# Design review: a minibinder for an Actinomycetes ATP-binding protein

The target was an ATP-binding protein from Actinomycetes, possibly a single domain of it.

Target sequence: MADASPPALLLNGTYGVGKSAVLDHVGDLLAEAGRPFSLMDVDGFHRSWPPASWDPENVVVEARAMAAAWALFQEAGPRQLVISGVVAERADLERYRDALGIDVRCVRLSASPATVEARLRSRYDADRGAARDWHLARHADLAARLRAADLDETEIATDRRTPRQVAVAVLAVLDAGSRRDGVG

Starting binder: MADDDDAYVLLSRRNGRTVLEIDAEDGVVDLSAVEQIREAYEEFNADVDDDDDDAEVIFYLDP

Modelled complex:
């Protein structure tokens, strides 16, 4: 029996904390370490309109897309899955675990509101002003929801740090044992 | 002194959750630091009670 893939690690966090850049750098570090991996940005799996009437938030299609992509990635052998996304409720986490067939550990990236807002303004230029304003209006509420959900093993502060520095910290937490279930 | 130029990791508690922050403005942080940070992180989590919001540890990273 070939070894199964280890638990996935999900980079949680509100809009503008830099999850995608950190995800890319975690991949770079895993490659440098010679460790098989796949990266997944799940936000792209629900950019579909209109939703099915029975899946108005596109959460079912997201989970199915994740399951399909993961099955394809694993055809090349067991590997570390690292995901960027948003887990605001236990139901989100359970849906991902069911879809992937492996455990999912969450780590939350954080930044001060000023840092988030600066990153959001840099990301959205004048042609994307409506998207910018939407995210600026909502990032603090989402950050508060993520803190309240308390589903992350740890928080990694990103203020004034490069994505690679943050990715080193992420990899260190990945290599540490899970804290949520008292696993040694 | 010479340690002021080194990279370090700050570990603390906030509302029962570990907060990790790397400071490497003048230092290099790459794969060689991962094991050191993992050890510091695991030790902090084992030694510091979840409700000790005053806990704060700085661990300097060797290049």
């Amino acid at each position: 029996m070939a070894d199964a893939s280890p638990p996935a690690l999900l980079l949680n966090g509100t809009y503008g904390v830099g999850k995608s850049a950190v995800l890319d750098h975690v991949g770079d570090l895993l490659a440098e370490a010679g460790r098989p991996f796949s990266l997944m940005d799940v936000d792209g799996f629900h950019r579909s309109w209109p939703p099915a009437s029975w899946d108005p938030e596109n959460v079912v299609v997201e989970a199915r897309a994740m399951a399909a992509a993961w099955a394809l990635f694993q055809e090349a052998g067991p590997r570390q899955l690292v995901i960027s996304g948003v887990v605001a409720e236990r139901a989100d986490l359970e849906r991902y675990r069911d879809a992937l067939g492996i455990d999912v550990r969450c780590v939350r990236l954080s930044a001060s509101p000023a840092t988030v807002e600066a990153r959001l303004r840099s990301r959205y230029d004048a042609d994307r002003g409506a998207a910018r304003d939407w995210h600026l209006a909502r990032h603090a509420d989402l950050a508060a929801r993520l803190r309240a959900a308390d589903l992350d093993e740890t928080e990694i502060a990103t203020d004034r740090r490069t994505p690679r520095q943050v990715a080193v910290a992420v990899l260190a937490v990945l290599d540490a044992g899970s804290r949520r279930d008292g696993v040694g | 002194m010479a340690d002021d130029d080194d990279a370090y990791v700050l570990l603390s508690r906030r509302n029962g959750r570990t907060v990790l922050e790397i400071d490497a403005e003048d230092g290099v942080v790459d794969l060689s630091a991962v094991e050191q940070i993992r050890e510091a992180y695991e030790e902090f989590n084992a030694d510091v009670d979840d409700d000790d919001d005053d806990a704060e540890v700085i661990f300097y990273l060797d290049p």

All structures and outcomes here were computed, and none was confirmed by experiment.

## The second strand and the helix

Trial 1 applied Leu20→Tyr + Leu31→Tyr to the starting binder, the first parent. Its Leu20 paired through the backbone with target Glu155 and Ala157 and packed against Ala169, while its Leu31 lay against target Leu29, Glu32 and Ala33. The variant ranked far worse. It had no reliable predicted pose, perhaps because one or both sites lacked room for an aromatic ring.

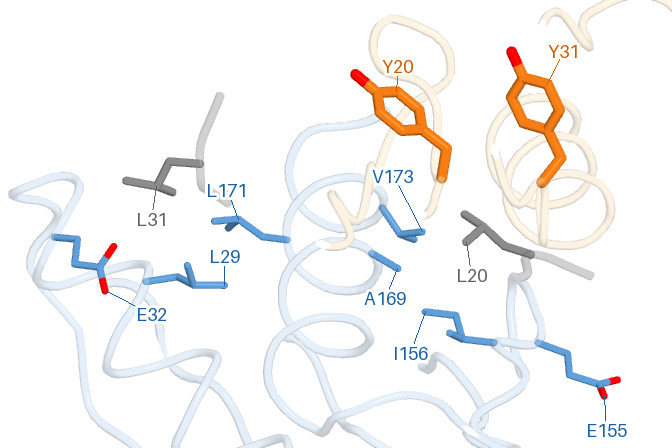
Leu20→Tyr + Leu31→Tyr overlaid on the parent's pose near target Leu29, Glu32, Ile156 and Ala169, with old side chains gray, new ones orange and target residues blue. Each close-up shows one of several predicted models, with close polar atoms joined by dashes; the description keeps to bonds found in a majority of the models.

Trial 2 made Val34→Ala + Glu35→Arg in the binder's helix, where Val34 touched target Leu171 and Ala172 and Glu35 had no lasting contact. The pair was predicted to be helpful and became the parent. Ala34 kept only Leu171, and Arg35 stayed off the target. Elsewhere, binder Asp23 reached target Arg161 and binder Val29 engaged Arg164, while binder Arg17 stopped packing against Asp150. The binder may have settled differently, though neither substitution could be credited alone.

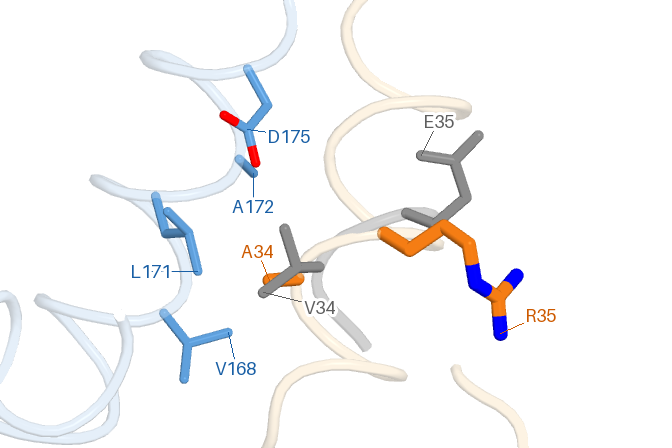
Val34→Ala + Glu35→Arg beside target Val168, Leu171, Ala172 and Asp175.

## The central loop and its neighbours

Trial 3 combined Val29→Phe + Pro63→Arg. Binder Val29 made a backbone hydrogen bond to target Arg164 and packed against Arg164 and Gln165, whereas the terminal Pro63 had no steady contact. A much weaker binder was expected. The variant could not be placed with confidence, and crowding of the target helix by phenylalanine was a plausible cause.

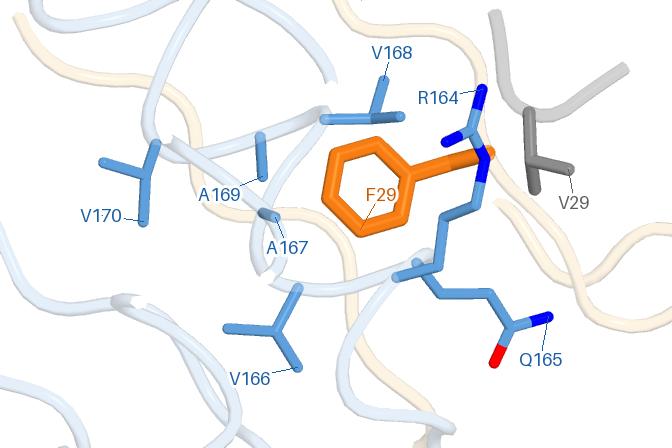
Val29→Phe overlaid on the parent's pose near target Arg164, Gln165 and Val168.

In trial 4, Leu20→Ile + Val29→Leu changed the binder residues resting on target Ala169 and on Arg164 and Gln165, respectively. The result ranked better and became the parent. Ile20 preserved the strand pairing and packed against target Ile156 instead, while binder Leu29 kept the Arg164 hydrogen bond and lay against Gln165 and Val168. Binder Ala24 and Gly27 gained contacts with Gln165, although Asp23 lost Arg161. Isoleucine's preference for strands and leucine's longer reach may each have contributed.

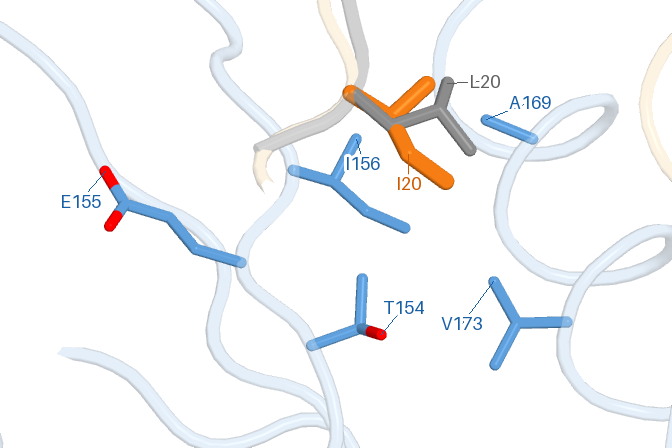
Leu20→Ile beside target Glu155, Ile156, Ala169 and Val173.

Trial 5 tested Arg14→Lys + Ile20→Met. Binder Arg14 formed a salt bridge with target Glu155, and Ile20 sat against Ile156. The substitutions were predicted to be very harmful. No dependable pose emerged. Lysine retains the charge but offers fewer hydrogen bonds, and methionine is more flexible than isoleucine, so either might have loosened the paired strands.

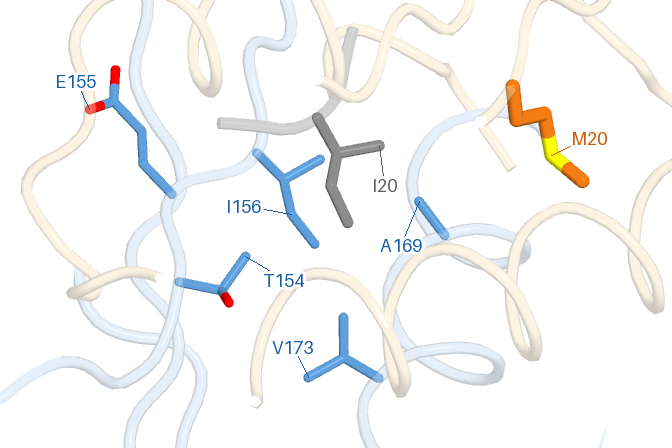
Ile20→Met overlaid on the parent's pose near target Glu155, Ile156 and Ala169.

Trial 6 introduced Val19→Ala + Ala34→Glu, at binder residues touching target Glu155 and Leu171, respectively. Together they were predicted to be harmless but no improvement, so the parent stayed. Ala19 only grazed Glu155, and binder Ala24 lost its packing on Gln165. Glu34 reached both Leu171 and Ala172 but brought its negative charge near target Asp175. Gains and losses may have cancelled.

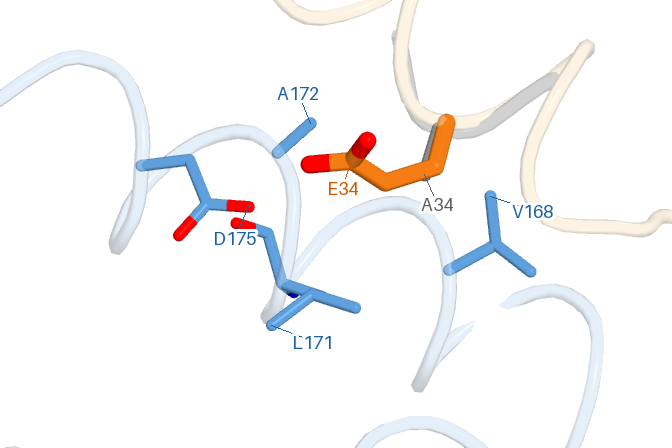
Ala34→Glu beside target Leu171, Ala172 and Asp175.

## The binder's N-terminus

Trial 7 made Met1→Pro + Asp5→Gly, at binder positions with no steady target contact. This variant was expected to be a stronger binder and was carried forward. Neither new residue engaged the target, and binder Ala24 slipped to a marginal contact with Gln165. The contacts did not explain the gain.

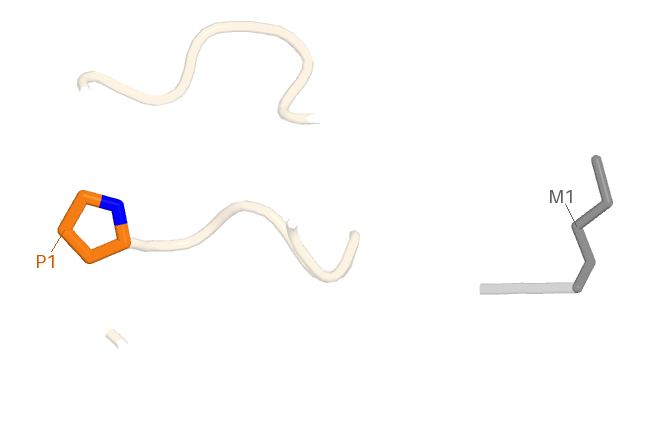
Met1→Pro, with the old binder overlaid on the new pose and no target residue near enough to draw.

## Around target Gln165

Trial 8 paired Ala24→Ile + Glu43→Arg. In the binder's loop, Ala24 only brushed target Gln165, and Glu43 in the helix made no lasting contact. The variant ranked far worse than the parent. Ile24 formed a backbone hydrogen bond to Gln165, but binder Glu25 and Gly27 lost theirs, and Arg43 stayed off the target. The bulkier residue may have reshaped the loop.

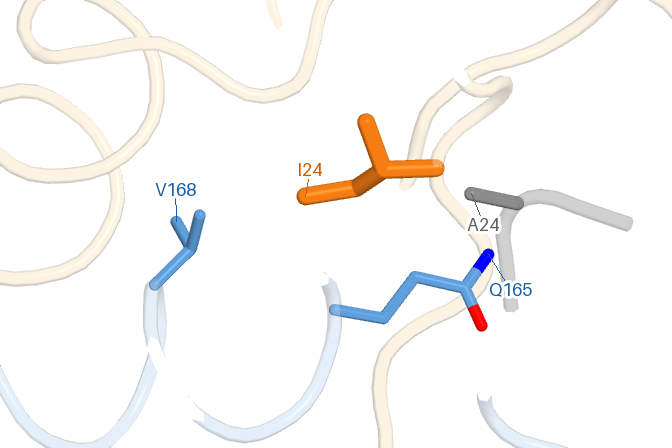
Ala24→Ile beside target Gln165 and Val168.

Trial 9 tried Ile22→Leu + Ala24→Ile. Next to the lightly touching Ala24, binder Ile22 packed against target Gln165 and Ala169 and made a backbone hydrogen bond to Arg161. A weaker binder was expected. Both new side chains touched Gln165, and Leu22 kept the hydrogen bond but left Ala169. Binder Glu21 lost its salt bridge to Arg161, Glu25 lost its bond to Gln165, and Arg17 came near the like-charged target Arg180. The added packing apparently did not repay these losses.

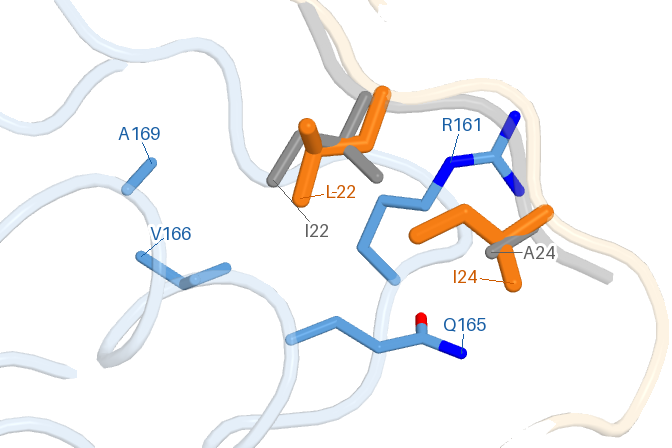
Ile22→Leu + Ala24→Ile beside target Arg161, Gln165 and Ala169.

Trial 10 used Ala24→Ile + Ala33→Ser, replacing binder alanines that skimmed target Gln165 and Val168, respectively. The combination was predicted to be very harmful. Without a trustworthy pose the cause was unclear, although serine's lower helix propensity could have added to strain in the loop.

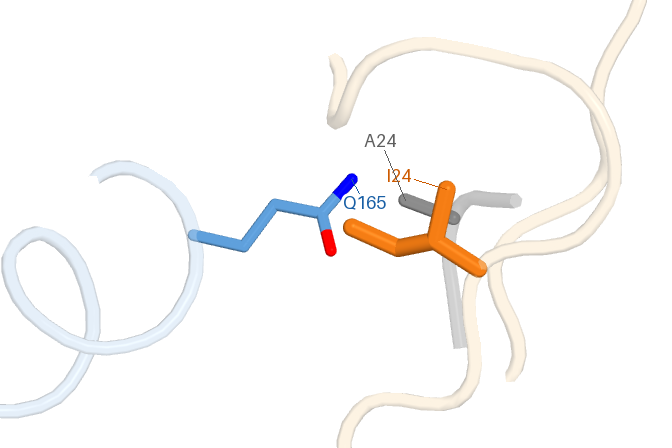
Ala24→Ile overlaid on the parent's pose near target Gln165.

In trial 11, Ala24→Ile + Gly27→Val altered the binder's glancing contact with target Gln165 and a glycine whose backbone bonded to it. This ranked far worse. Val27 kept the bond and Ile24 packed against Gln165, but binder Ile22 lost Gln165 and Ala169, and the Glu21 salt bridge to Arg161 broke. Binder Arg17 again approached target Arg180. Branched residues in the loop may have displaced the adjoining strand.

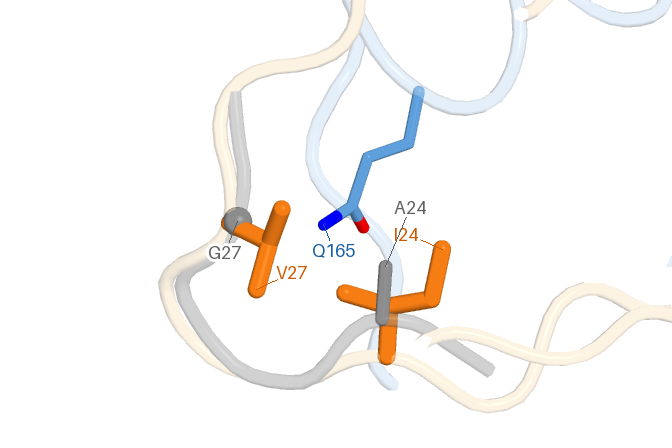
Ala24→Ile + Gly27→Val beside target Gln165.

Trial 12 joined Ala24→Ile + Asp54→Gly. Binder Ala24 lay at the edge of target Gln165, and Asp54 had no steady partner. The variant was expected to be a much weaker binder. Its placement was uncertain. Ala24→Ile was never tested alone, but it had lost ground with every companion, suggesting that this loop accommodated isoleucine poorly.

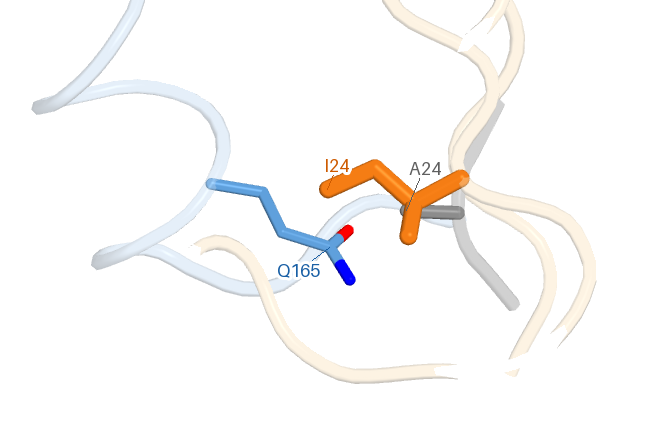
Ala24→Ile overlaid on the parent's pose, with target Gln165 drawn.

## The binder's helical face

Trial 13 made Glu25→Gln + Glu42→Arg. The backbone of binder Glu25 bonded to target Gln165, and Glu42 packed against Ala176. The pair ranked far worse. Arg42 retained Ala176 and added a hydrogen bond to the backbone of target Asp175, but Gln25 left the interface and binder Ile22 stopped packing on Gln165. The loosened hold on Gln165 may have outweighed the new bond.

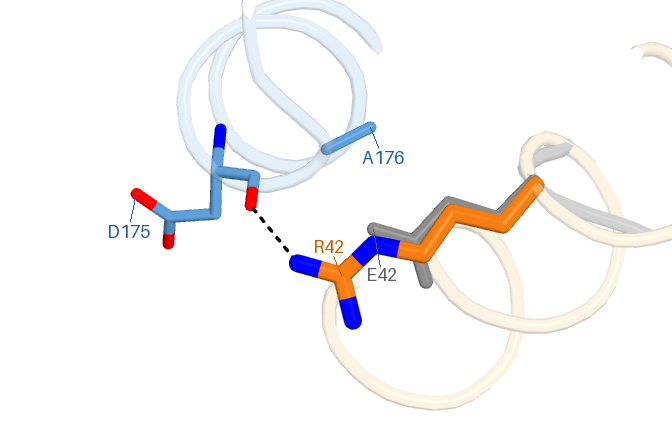
Glu42→Arg beside target Asp175 and Ala176.

Trial 14 tested Ala34→Gly + Tyr41→Asn. Binder Ala34 touched target Leu171, while Tyr41 spanned Thr154, Val173 and Ala176. These substitutions were predicted to be very harmful. No convincing pose was found. Asparagine probably could not cover the surface under the ring, and glycine may have destabilized the helix.

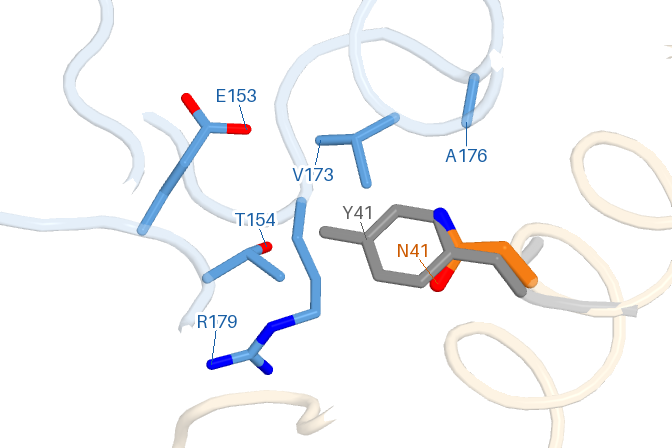
Tyr41→Asn near target Thr154, Val173 and Ala176.

Trial 15 combined Leu31→Ile + Asn45→Trp. Binder Leu31 rested on target Leu29, Glu32 and Ala33, and Asn45 both packed against and hydrogen-bonded to Arg179. The expectation was a much weaker binder. The pose was again unreliable. Isoleucine's branching close to the backbone might have fitted poorly, or tryptophan might have disrupted the polar contact.

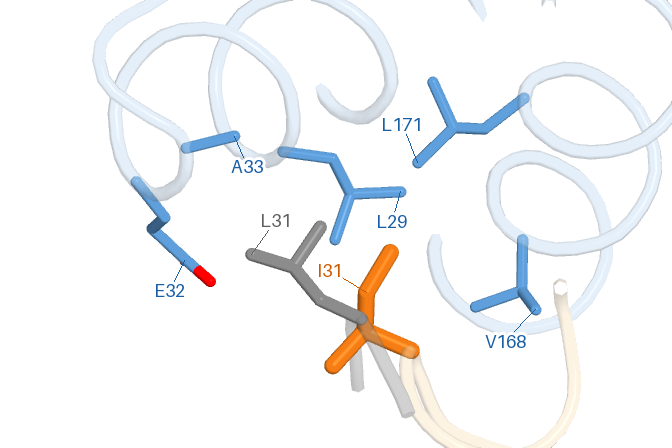
Leu31→Ile near target Leu29, Glu32 and Ala33.

## What the target wants from a binder

The best design came from trial 7 and carried Met1→Pro + Asp5→Gly + Leu20→Ile + Val29→Leu + Val34→Ala + Glu35→Arg. It ranked far better than the start, with a confidently predicted interface.

Final binder: PADDGDAYVLLSRRNGRTVIEIDAEDGVLDLSAARQIREAYEEFNADVDDDDDDAEVIFYLDP

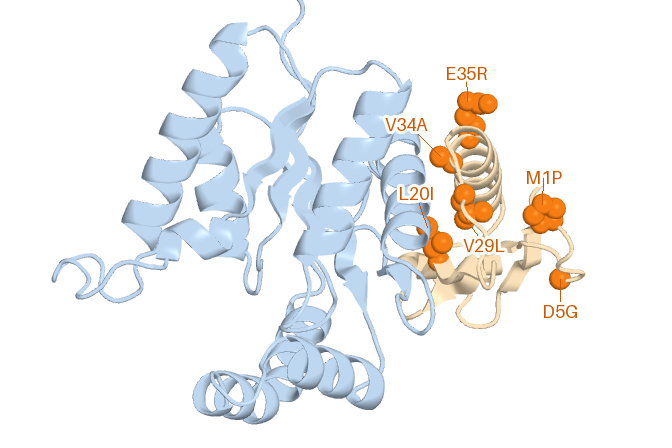
The final complex, with the target pale blue, the binder pale orange and side chains that differ from the start as orange spheres.

The predictions favored a binder strand paired through the backbones of Thr18 and Ile20 with target Glu155 and Ala157, with branched aliphatic side chains at binder positions 20 and 22. Complementary charges flanked it: binder Arg14 met target Glu155, Arg17 met Asp150, and Glu21 met Arg161. In the binder's loop, they favored leucine at 29, small residues at 24 and 27, and backbone hydrogen bonds to target Arg164 and Gln165.

Along the binder's helix, the preferred design kept Leu31 against target Leu29, Glu32 and Ala33, and Tyr41 across Thr154, Val173 and Ala176. Binder Ile37 and Arg38 covered target Ala172, while Asn45 and Asp50 engaged Arg179. Position 34 appeared more tolerant, accepting alanine or glutamate.

The predictions argued most consistently against isoleucine at binder position 24. Aromatic residues at 20, 29, 31 or 45, methionine at 20 and asparagine at 41 also appeared only in poorly ranked designs, though each came with another substitution. Above all, the predictions disfavored gaining a local contact at the expense of the loop's hydrogen bonds to target Gln165 or the salt bridge to Arg161.